Tuning a minibinder against a PIN family toxin

The target is the PIN family toxin component of a Cytophagales toxin-antitoxin system, possibly just one domain of it: MNQPTVLDTNTLVSTIILPRSVPARAYQKAIDRGELVVSESTLAELYDVLQRSKFDKYVSLEKRLFFYAELAEIAIHVPITHTSTACRDPKDNKFLELALSASASFIISGDSDLLILHPFQGVAILSPADYLLN

The starting design is a 65-residue minibinder: QRRLSRREREERKARQLRKAFRKFKEALRAIMESGDDDGDGDDRLRKIREASKALLDAIAEILAQ

Folding the sequences together gives this model.
């Protein structure tokens, strides 16, 4: 695994909800390179968000959960060995902690609260569009 | 009984997690394929919840090792 890559929850949700979107292309790039990393906490958040009924009108629950299971089967599971409190929203610290624990090269996010932290301790924090240019 | 190294334990857990997620994916596939004939949305949701519980139980057991 040469450049471990973290995708935030919204980028992953956009992948299944909007499969022709820029976030979906970023997801496919990370998967094709075998570089997507996850933790217990980032997977738990994805699972919780994907179950929300507001998505029922776009993609059925079983298809959203199939995506989750496929992602979790393919991704590299990383135990958390680092802590961080750098995010303004404490819920987002899990992505920094995962990136540090995985020695990740990238965090991919459209969230300005994460993007403003770039570069973070050697981790590049990029939008999906910028990651695609890399 | 030889104790596994930290690396060996993490590799074993990773293999077990991958297998658990594969089983969940196959359970969901079966639900999606059978639903064309079923027409009972409550039964489909019940099966999804049952498969999800089995997955979460397996993950908890694996991570407790």

The site centres on a helical stretch of the target from Leu61 to Ile74, where hydrophobic residues mingle with the acidic Glu62, Glu70 and Glu73. Nearby are Glu40, Tyr47, Gln51 and a loop carrying Ala75, His77 and Pro79. The binder meets this surface with two helices.

Every structure and outcome here is computed, not measured. Each candidate is built from, and compared with, the best design so far, called the incumbent.

1. R22Q and K25Q neutralize neighbouring charges on the binder's first helix. Arg22 and Lys25 both form salt bridges with target Glu73, and Lys25 also lies against Phe66, Ala69 and Glu70. Grafting the pair onto the starting design loosens its predicted grip. The candidate has no reliable placement, perhaps because glutamine cannot supply the positive charge this acidic patch invites.

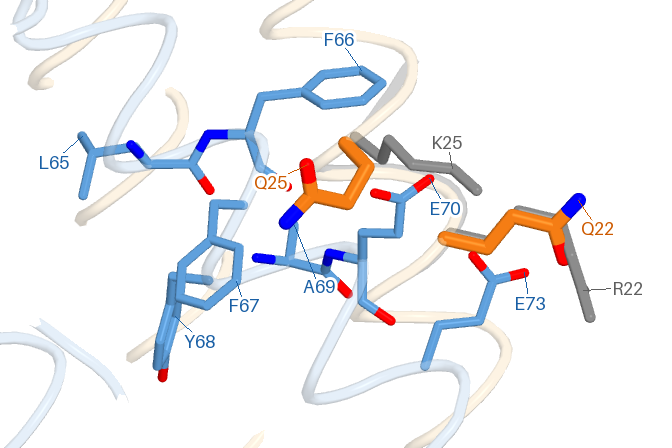
R22Q and K25Q laid onto the earlier pose near target Phe66, Glu70 and Glu73, with old side chains gray, new ones orange and target residues blue. In every panel, a dashed line is a polar contact in that particular model; the discussion ignores those that don't recur across predictions.

2. F21L, L28F and L63F swap hydrophobic side chains. Binder Phe21 sits among target Leu43, Tyr68, Ala72, Glu73 and His77, while Leu28 meets the target's Leu65 and Phe66, and Leu63 its Glu40. Predicted affinity after these mutations is reduced. No convincing pose emerges, which suggests that shape matters here as well as hydrophobicity.

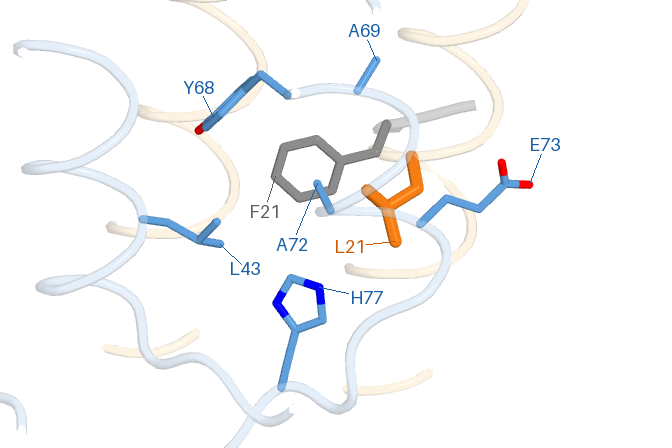
F21L beside target Leu43, Tyr68, Ala72 and His77.

3. R7E, F21H and R44K alter binder Arg7, which has no lasting target contact, Phe21, beside target Tyr68, and Arg44, which forms a salt bridge with target Glu62. With these mutations, the complex is predicted to form less readily. Its geometry is uncertain, so none of the three can be singled out.

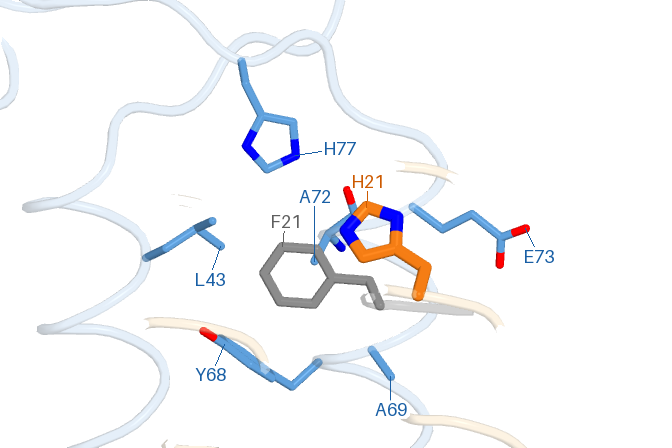
F21H with target Tyr68, Ala72, Glu73 and His77.

4. E10I, R22Y and I48N replace binder Glu10, which grazes target Pro79, Arg22, paired with target Glu73, and Ile48, resting against target Leu61 and Glu62. For this variant, we'd expect weaker binding than the incumbent's. It finds no dependable pose. Losing a charge pair and putting a polar amide beside a leucine are both plausible costs.

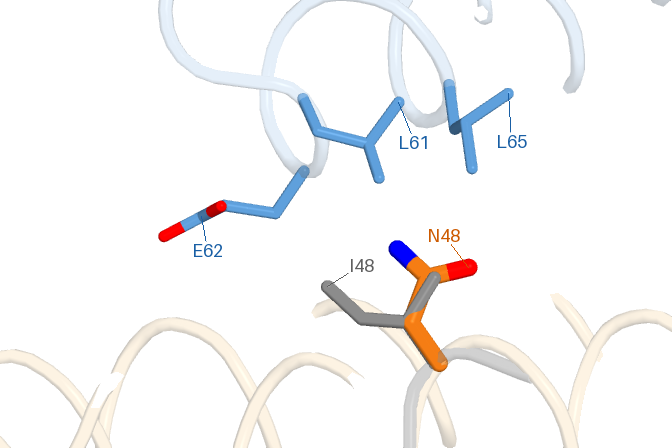
I48N laid onto the earlier pose near target Leu61, Glu62 and Leu65.

5. R22F, K25S and S52G remove the binder's arginine and lysine facing target Glu73, along with the serine that hydrogen-bonds to target Tyr47. The predicted outcome is a loss of affinity, and the placement is unresolved. As in candidate 1, Glu73 loses its charged partners, and glycine may also destabilize the binder's second helix.

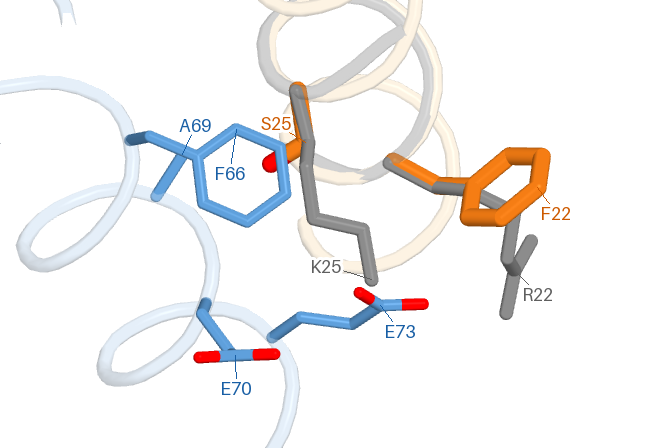
R22F and K25S laid onto the earlier pose beside target Phe66, Glu70 and Glu73.

6. R18K and L56M are conservative swaps. Binder Arg18 lies against target Glu73 and hydrogen-bonds to its backbone, while Leu56 leans on target Tyr47. Adding both greatly tightens the predicted grip, and this candidate becomes the incumbent. Lys18 stays against Glu73 but bonds to the backbone of target Ala75, and Met56 keeps the Tyr47 contact. Flexible side chains may settle in more comfortably, though such modest contact changes hardly explain so large a gain.

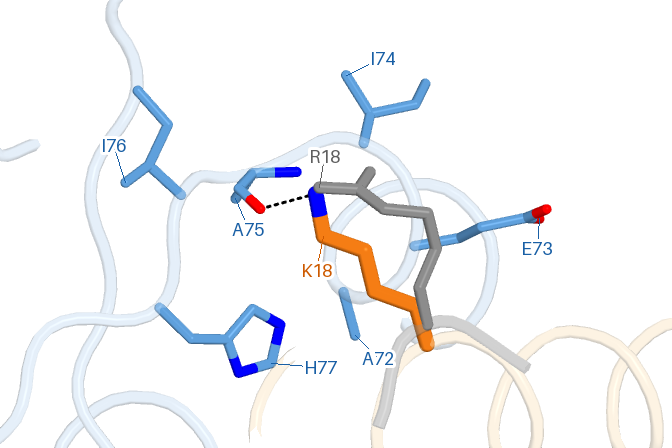
R18K beside target Glu73, Ile74 and Ala75.

7. F24I and S52D change binder Phe24, which spans target Leu65, Tyr68 and Ala69, and Ser52, now only brushing target Tyr47 and Leu65. Computed affinity after the pair is reduced. Asp52 hydrogen-bonds to Tyr47 and meets Leu65, but Ile24 merely skims Ala69. Binder Phe21 loses Tyr68 as Leu55 picks it up. Isoleucine probably covers this hydrophobic patch less well than a broad ring.

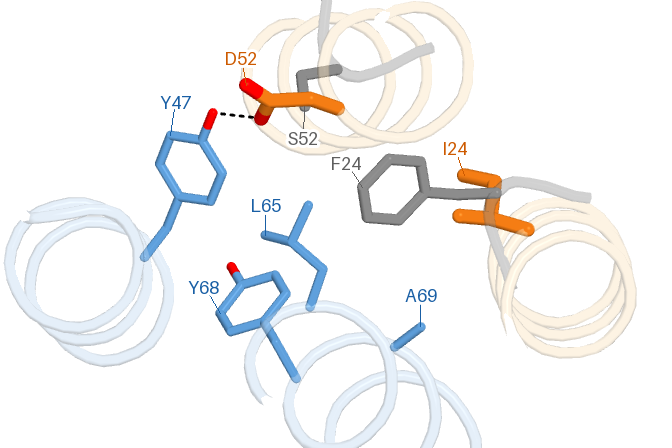
F24I and S52D with target Tyr47, Leu65, Tyr68 and Ala69.

8. E10A, R29K and L45I affect binder Glu10 and Leu45, lightly touching target Pro79 and Leu61 respectively, and Arg29, lying against target Phe66. Upon these changes, the modelled complex forms less readily. Ala10 settles against Pro79, but Lys29 only grazes Phe66 and Ile45 loses steady contact. Arginine's flat guanidinium group may suit an aromatic neighbour better than lysine's tip.

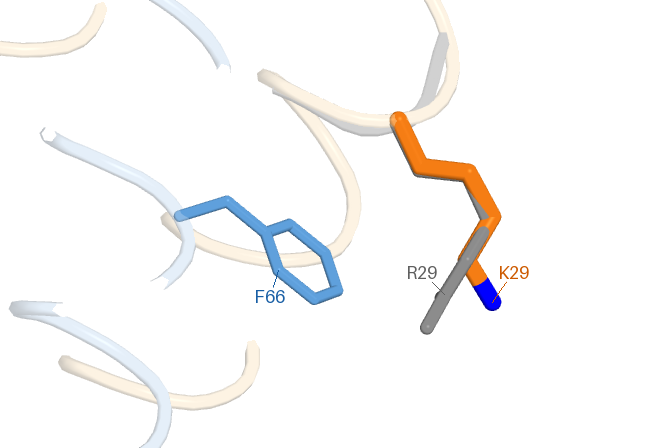
R29K next to target Phe66.

9. E10L and S52V put hydrophobic residues where binder Glu10 brushes target Pro79 and Ser52 brushes target Tyr47 and Leu65. We'd expect this variant to bind much more weakly than the incumbent. No trustworthy pose results. Valine cannot hydrogen-bond to Tyr47 through its side chain and is less comfortable in helices, although Leu10 may contribute too.

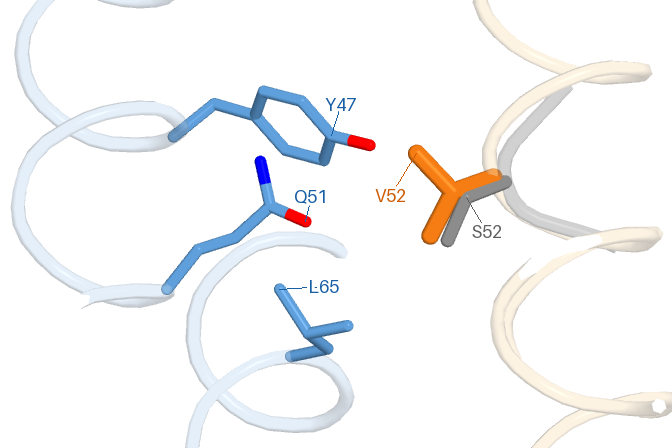
S52V laid onto the earlier pose near target Tyr47, Gln51 and Leu65.

10. M56H, I59V and L63Y sit along the binder's second helix, where Met56 contacts target Tyr47, Ile59 skims target Tyr68 and Leu63 meets target Glu40. The prediction is essentially no change in affinity, so the incumbent stays. His56 and Tyr63 keep their predecessors' partners, Val59 loses its faint contact, and binder Ser52 regains a hydrogen bond to Tyr47. This end of the helix seems fairly tolerant.

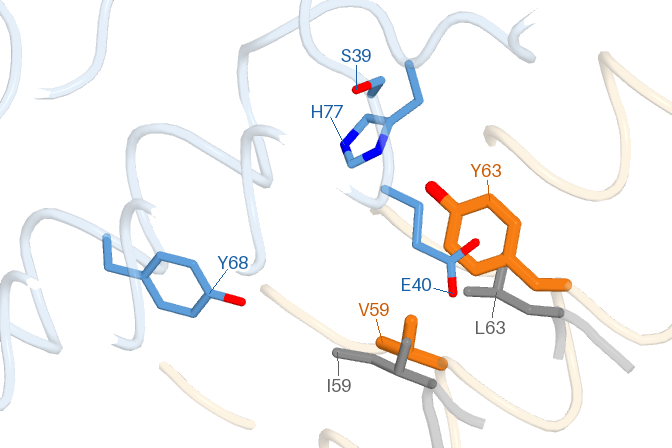
L63Y and I59V with target Glu40, Tyr68 and His77.

11. M32I and S52Q replace binder Met32, against target Glu62 and Phe66, and the lightly engaged Ser52, near target Tyr47 and Leu65. Grafting them onto the incumbent improves its predicted grip, and both are carried forward. Ile32 adds contact with target Lys63. Gln52 lies against Tyr47 and Leu65 and hydrogen-bonds to both Tyr47 and target Gln51. Its combination of reach and a polar tip looks useful, though either mutation could drive the gain.

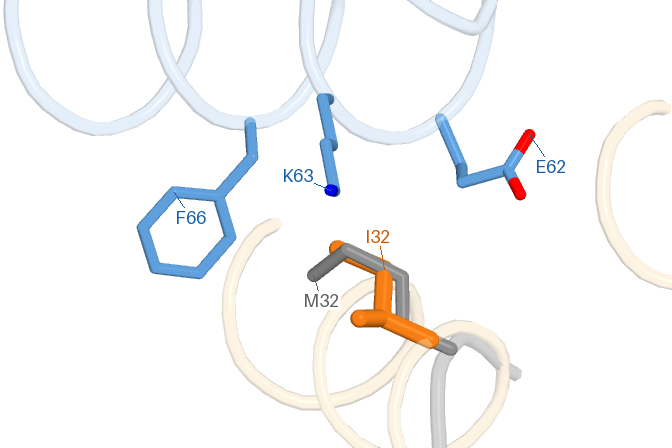
M32I beside target Glu62, Lys63 and Phe66.

12. K18R and A30G change binder Lys18, which bonds to the backbone of target Glu73 and Ala75, and Ala30, which has no steady partner. Predicted affinity afterwards is about unchanged, and the incumbent holds. Arg18 still touches Glu73 but lacks those bonds, while binder Leu17 gains contact with target His77. The bonds appear dispensable here, cautioning against crediting lysine alone for candidate 6.

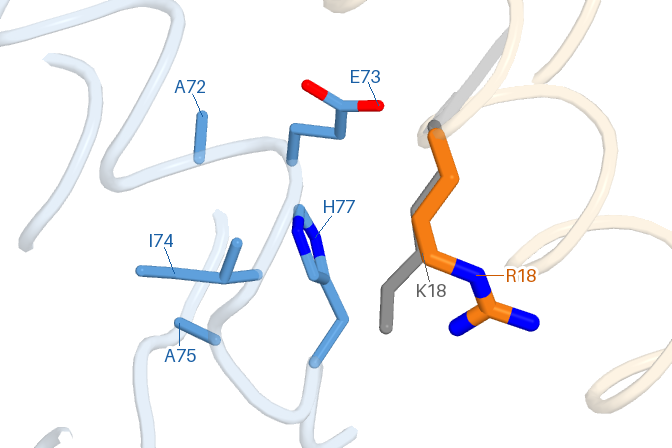
K18R near target Glu73, Ala75 and His77.

13. I48H and M56W introduce rings at binder Ile48, against target Leu61 and Glu62, and Met56, against target Tyr47. With both in place, the complex is predicted to form far less readily. His48 trades Glu62 for target Leu65, and Trp56 hydrogen-bonds to Tyr47. Between them, binder Gln52 loses its bond to target Gln51 and its contact with Leu65, suggesting that bulky neighbours crowd it.

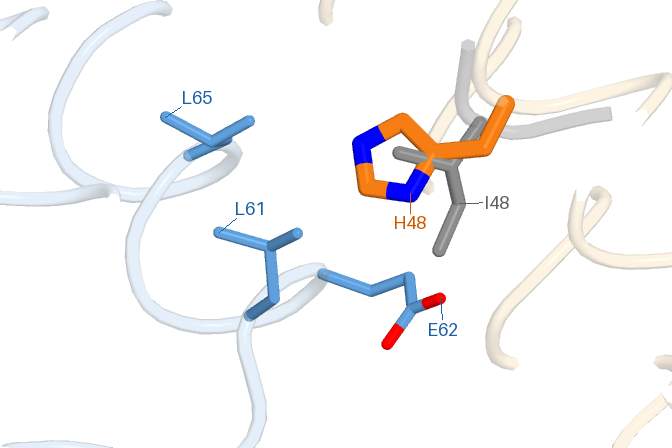
I48H with target Leu61, Glu62 and Leu65.

14. R22N and R29I remove binder Arg22, in a salt bridge with target Glu73, and Arg29, against target Phe66. For this variant, we'd expect much weaker binding. Ile29 retains Phe66, but Asn22 scarcely reaches Glu73. The binder shifts, losing contacts with target Leu43, Ala75 and Pro79 while its Gln52 picks up target Tyr68. Arginine's length and charge at position 22 probably help hold the pose.

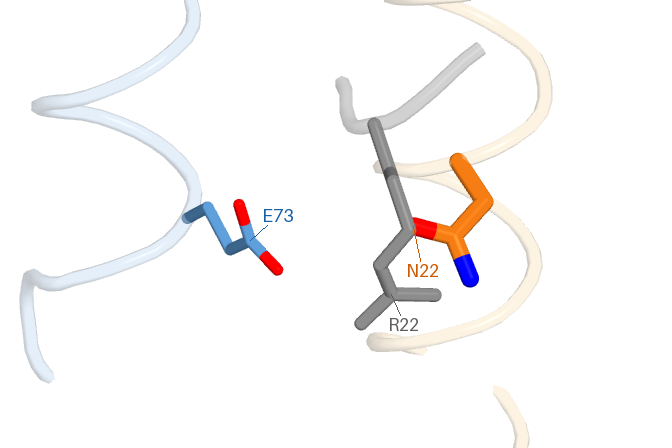
R22N beside target Glu73.

15. K18R and M56H revisit binder Lys18, bonded to the backbone of target Glu73 and Ala75, and Met56, against target Tyr47. The predicted outcome is no real change in affinity, leaving the incumbent in place. Arg18 only brushes Glu73, and contacts with target Pro79 and Glu40 fade, but His56 adds a hydrogen bond to Tyr47. Gains and losses may roughly cancel.

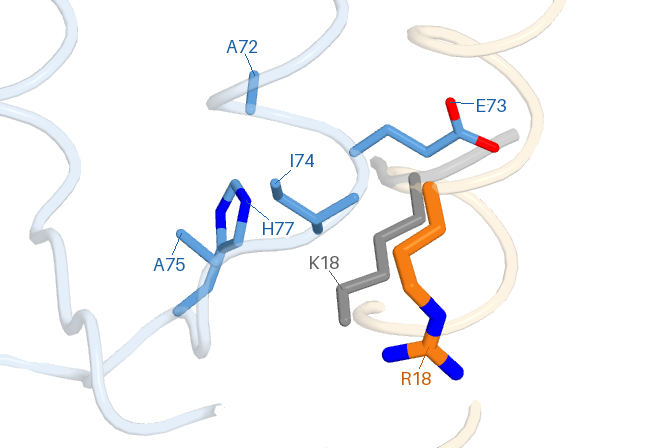
K18R with target Ala72, Glu73 and Ala75.

16. K18R and Q52M alter the same backbone-binding lysine and binder Gln52, which hydrogen-bonds to target Tyr47 and Gln51. Grafting this pair onto the incumbent loosens its modelled grip. Arg18 keeps only its contact with target Glu73. Met52 touches Tyr47, Gln51 and Leu65 on the target without the hydrogen bonds. Since K18R was tolerated in candidates 12 and 15, the missing amide is the likelier cause.

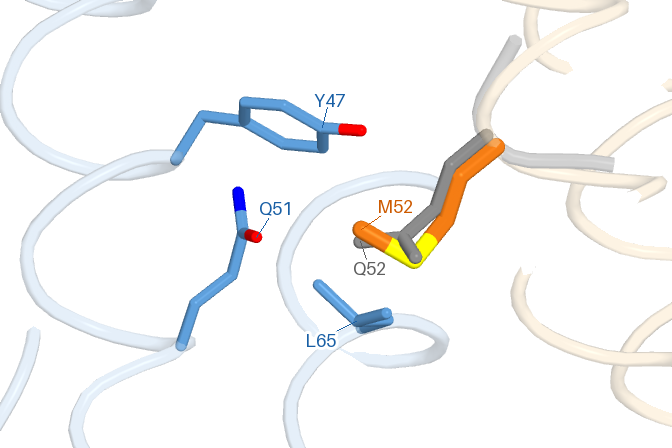
Q52M among target Tyr47, Gln51 and Leu65.

17. F21H, I48V and L63E change binder Phe21, among target Leu43, Tyr68, Ala72 and His77, Ile48, against target Leu61 and Glu62, and Leu63, against target Glu40. Predicted affinity after these mutations is improved, making this the new incumbent. His21 hydrogen-bonds to Tyr68 and keeps Ala72, while Val48 keeps Leu61. Binder Lys18, Phe24 and Arg44 gain packing against target His77, Tyr47 and Glu62 respectively. Smaller side chains may allow a closer fit, although Glu63 sits near the like-charged Glu40. F21H also appeared in the weaker candidate 3, so context presumably matters.

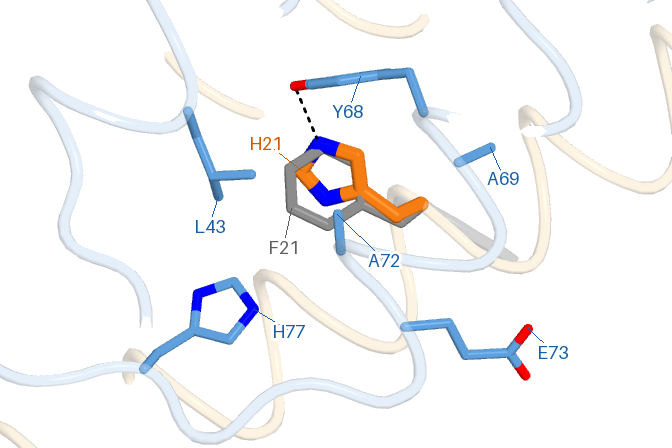
F21H beside target Leu43, Tyr68 and Ala72.

18. K13I, K18R and G35V alter binder Lys13 and Gly35, neither in steady target contact, and Lys18, which touches target Glu73 and His77 and bonds to the Ala75 backbone. Upon these changes, the complex is expected to form far less readily, and its pose is uncertain. Valine may strain the end of the first helix, or arginine may no longer fit, but the cause is unresolved.

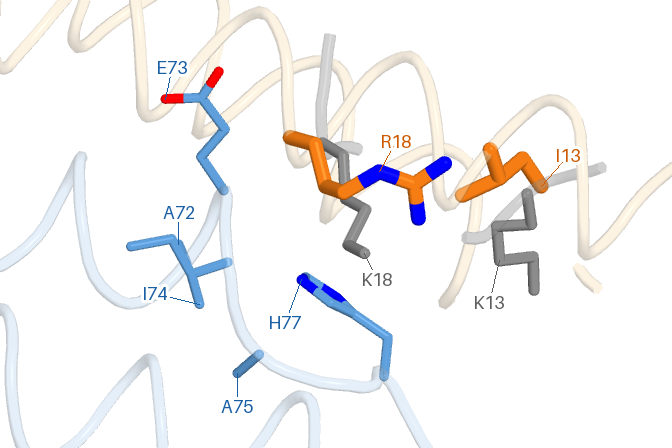
K18R and K13I laid onto the earlier pose, with target Glu73, Ala75 and His77.

19. K13I and E63L replace binder Lys13, without a steady partner, and Glu63, close to target Glu40. We'd expect this variant to bind far more weakly than the incumbent. The binder shifts: Leu63 lands on target His77 and Pro79, Lys18 loses target Glu73 and His77, and Ile13 stays unengaged. Leucine may favor a competing pose, but K13I is shared with candidate 18 and could be responsible in ways the contacts don't reveal.

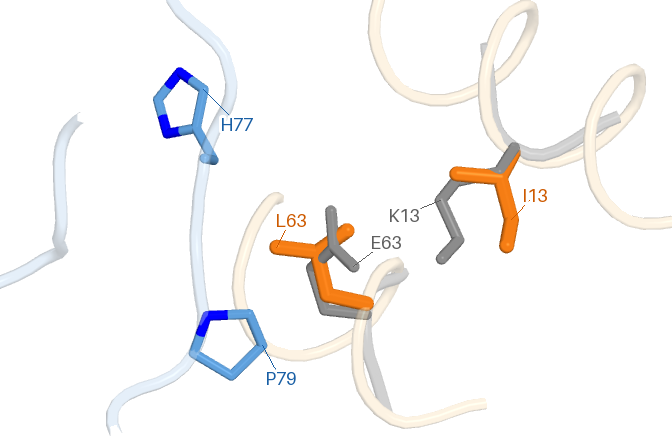
E63L and K13I, with the old binder laid onto the new pose near target His77 and Pro79.

The best design overall is candidate 17, carrying R18K, F21H, M32I, I48V, S52Q, L56M and L63E: QRRLSRREREERKARQLKKAHRKFKEALRAIIESGDDDGDGDDRLRKVREAQKALMDAIAEIEAQ

Its interface is confidently modelled, and it is predicted to bind far better than the starting design.

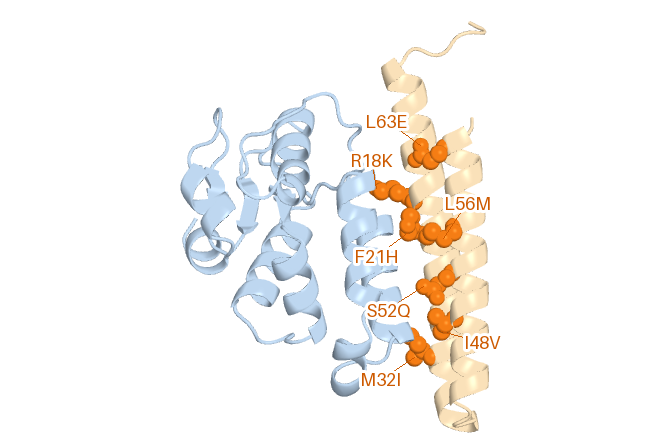
The final complex, with the target pale blue, the binder pale orange and side chains that differ from the start as orange spheres.

So what does this target want? Mutations always came in groups, so single-position preferences are inferences. The predictions favor long, positive side chains facing the target's acids: binder Arg22 and Lys25 at Glu73, and Arg44 at Glu62. Binder Lys18 reaches the Ala75 backbone, though arginine sometimes serves about as well.

Over target Leu65, Phe66, Tyr68 and Ala69, they favor close packing from the binder's aromatic Phe24, aliphatic Leu28 and Ile32, and long Arg29. Binder position 21 accommodates phenylalanine or, in the final setting, a hydrogen-bonding histidine.

On the binder's second helix, the favored arrangement is a compact hydrophobic residue at 48 against target Leu61, glutamine at 52 bridging target Tyr47 and Gln51, and methionine or histidine at 56 against Tyr47. Binder Glu63 belongs to the best design, but its like-charge pairing is no general recipe.

The predictions argue against neutralizing binder positions 22 and 25, shrinking Phe24, making position 52 hydrophobic or flanking it with bulky rings. K13I deserves caution too, even without a target contact.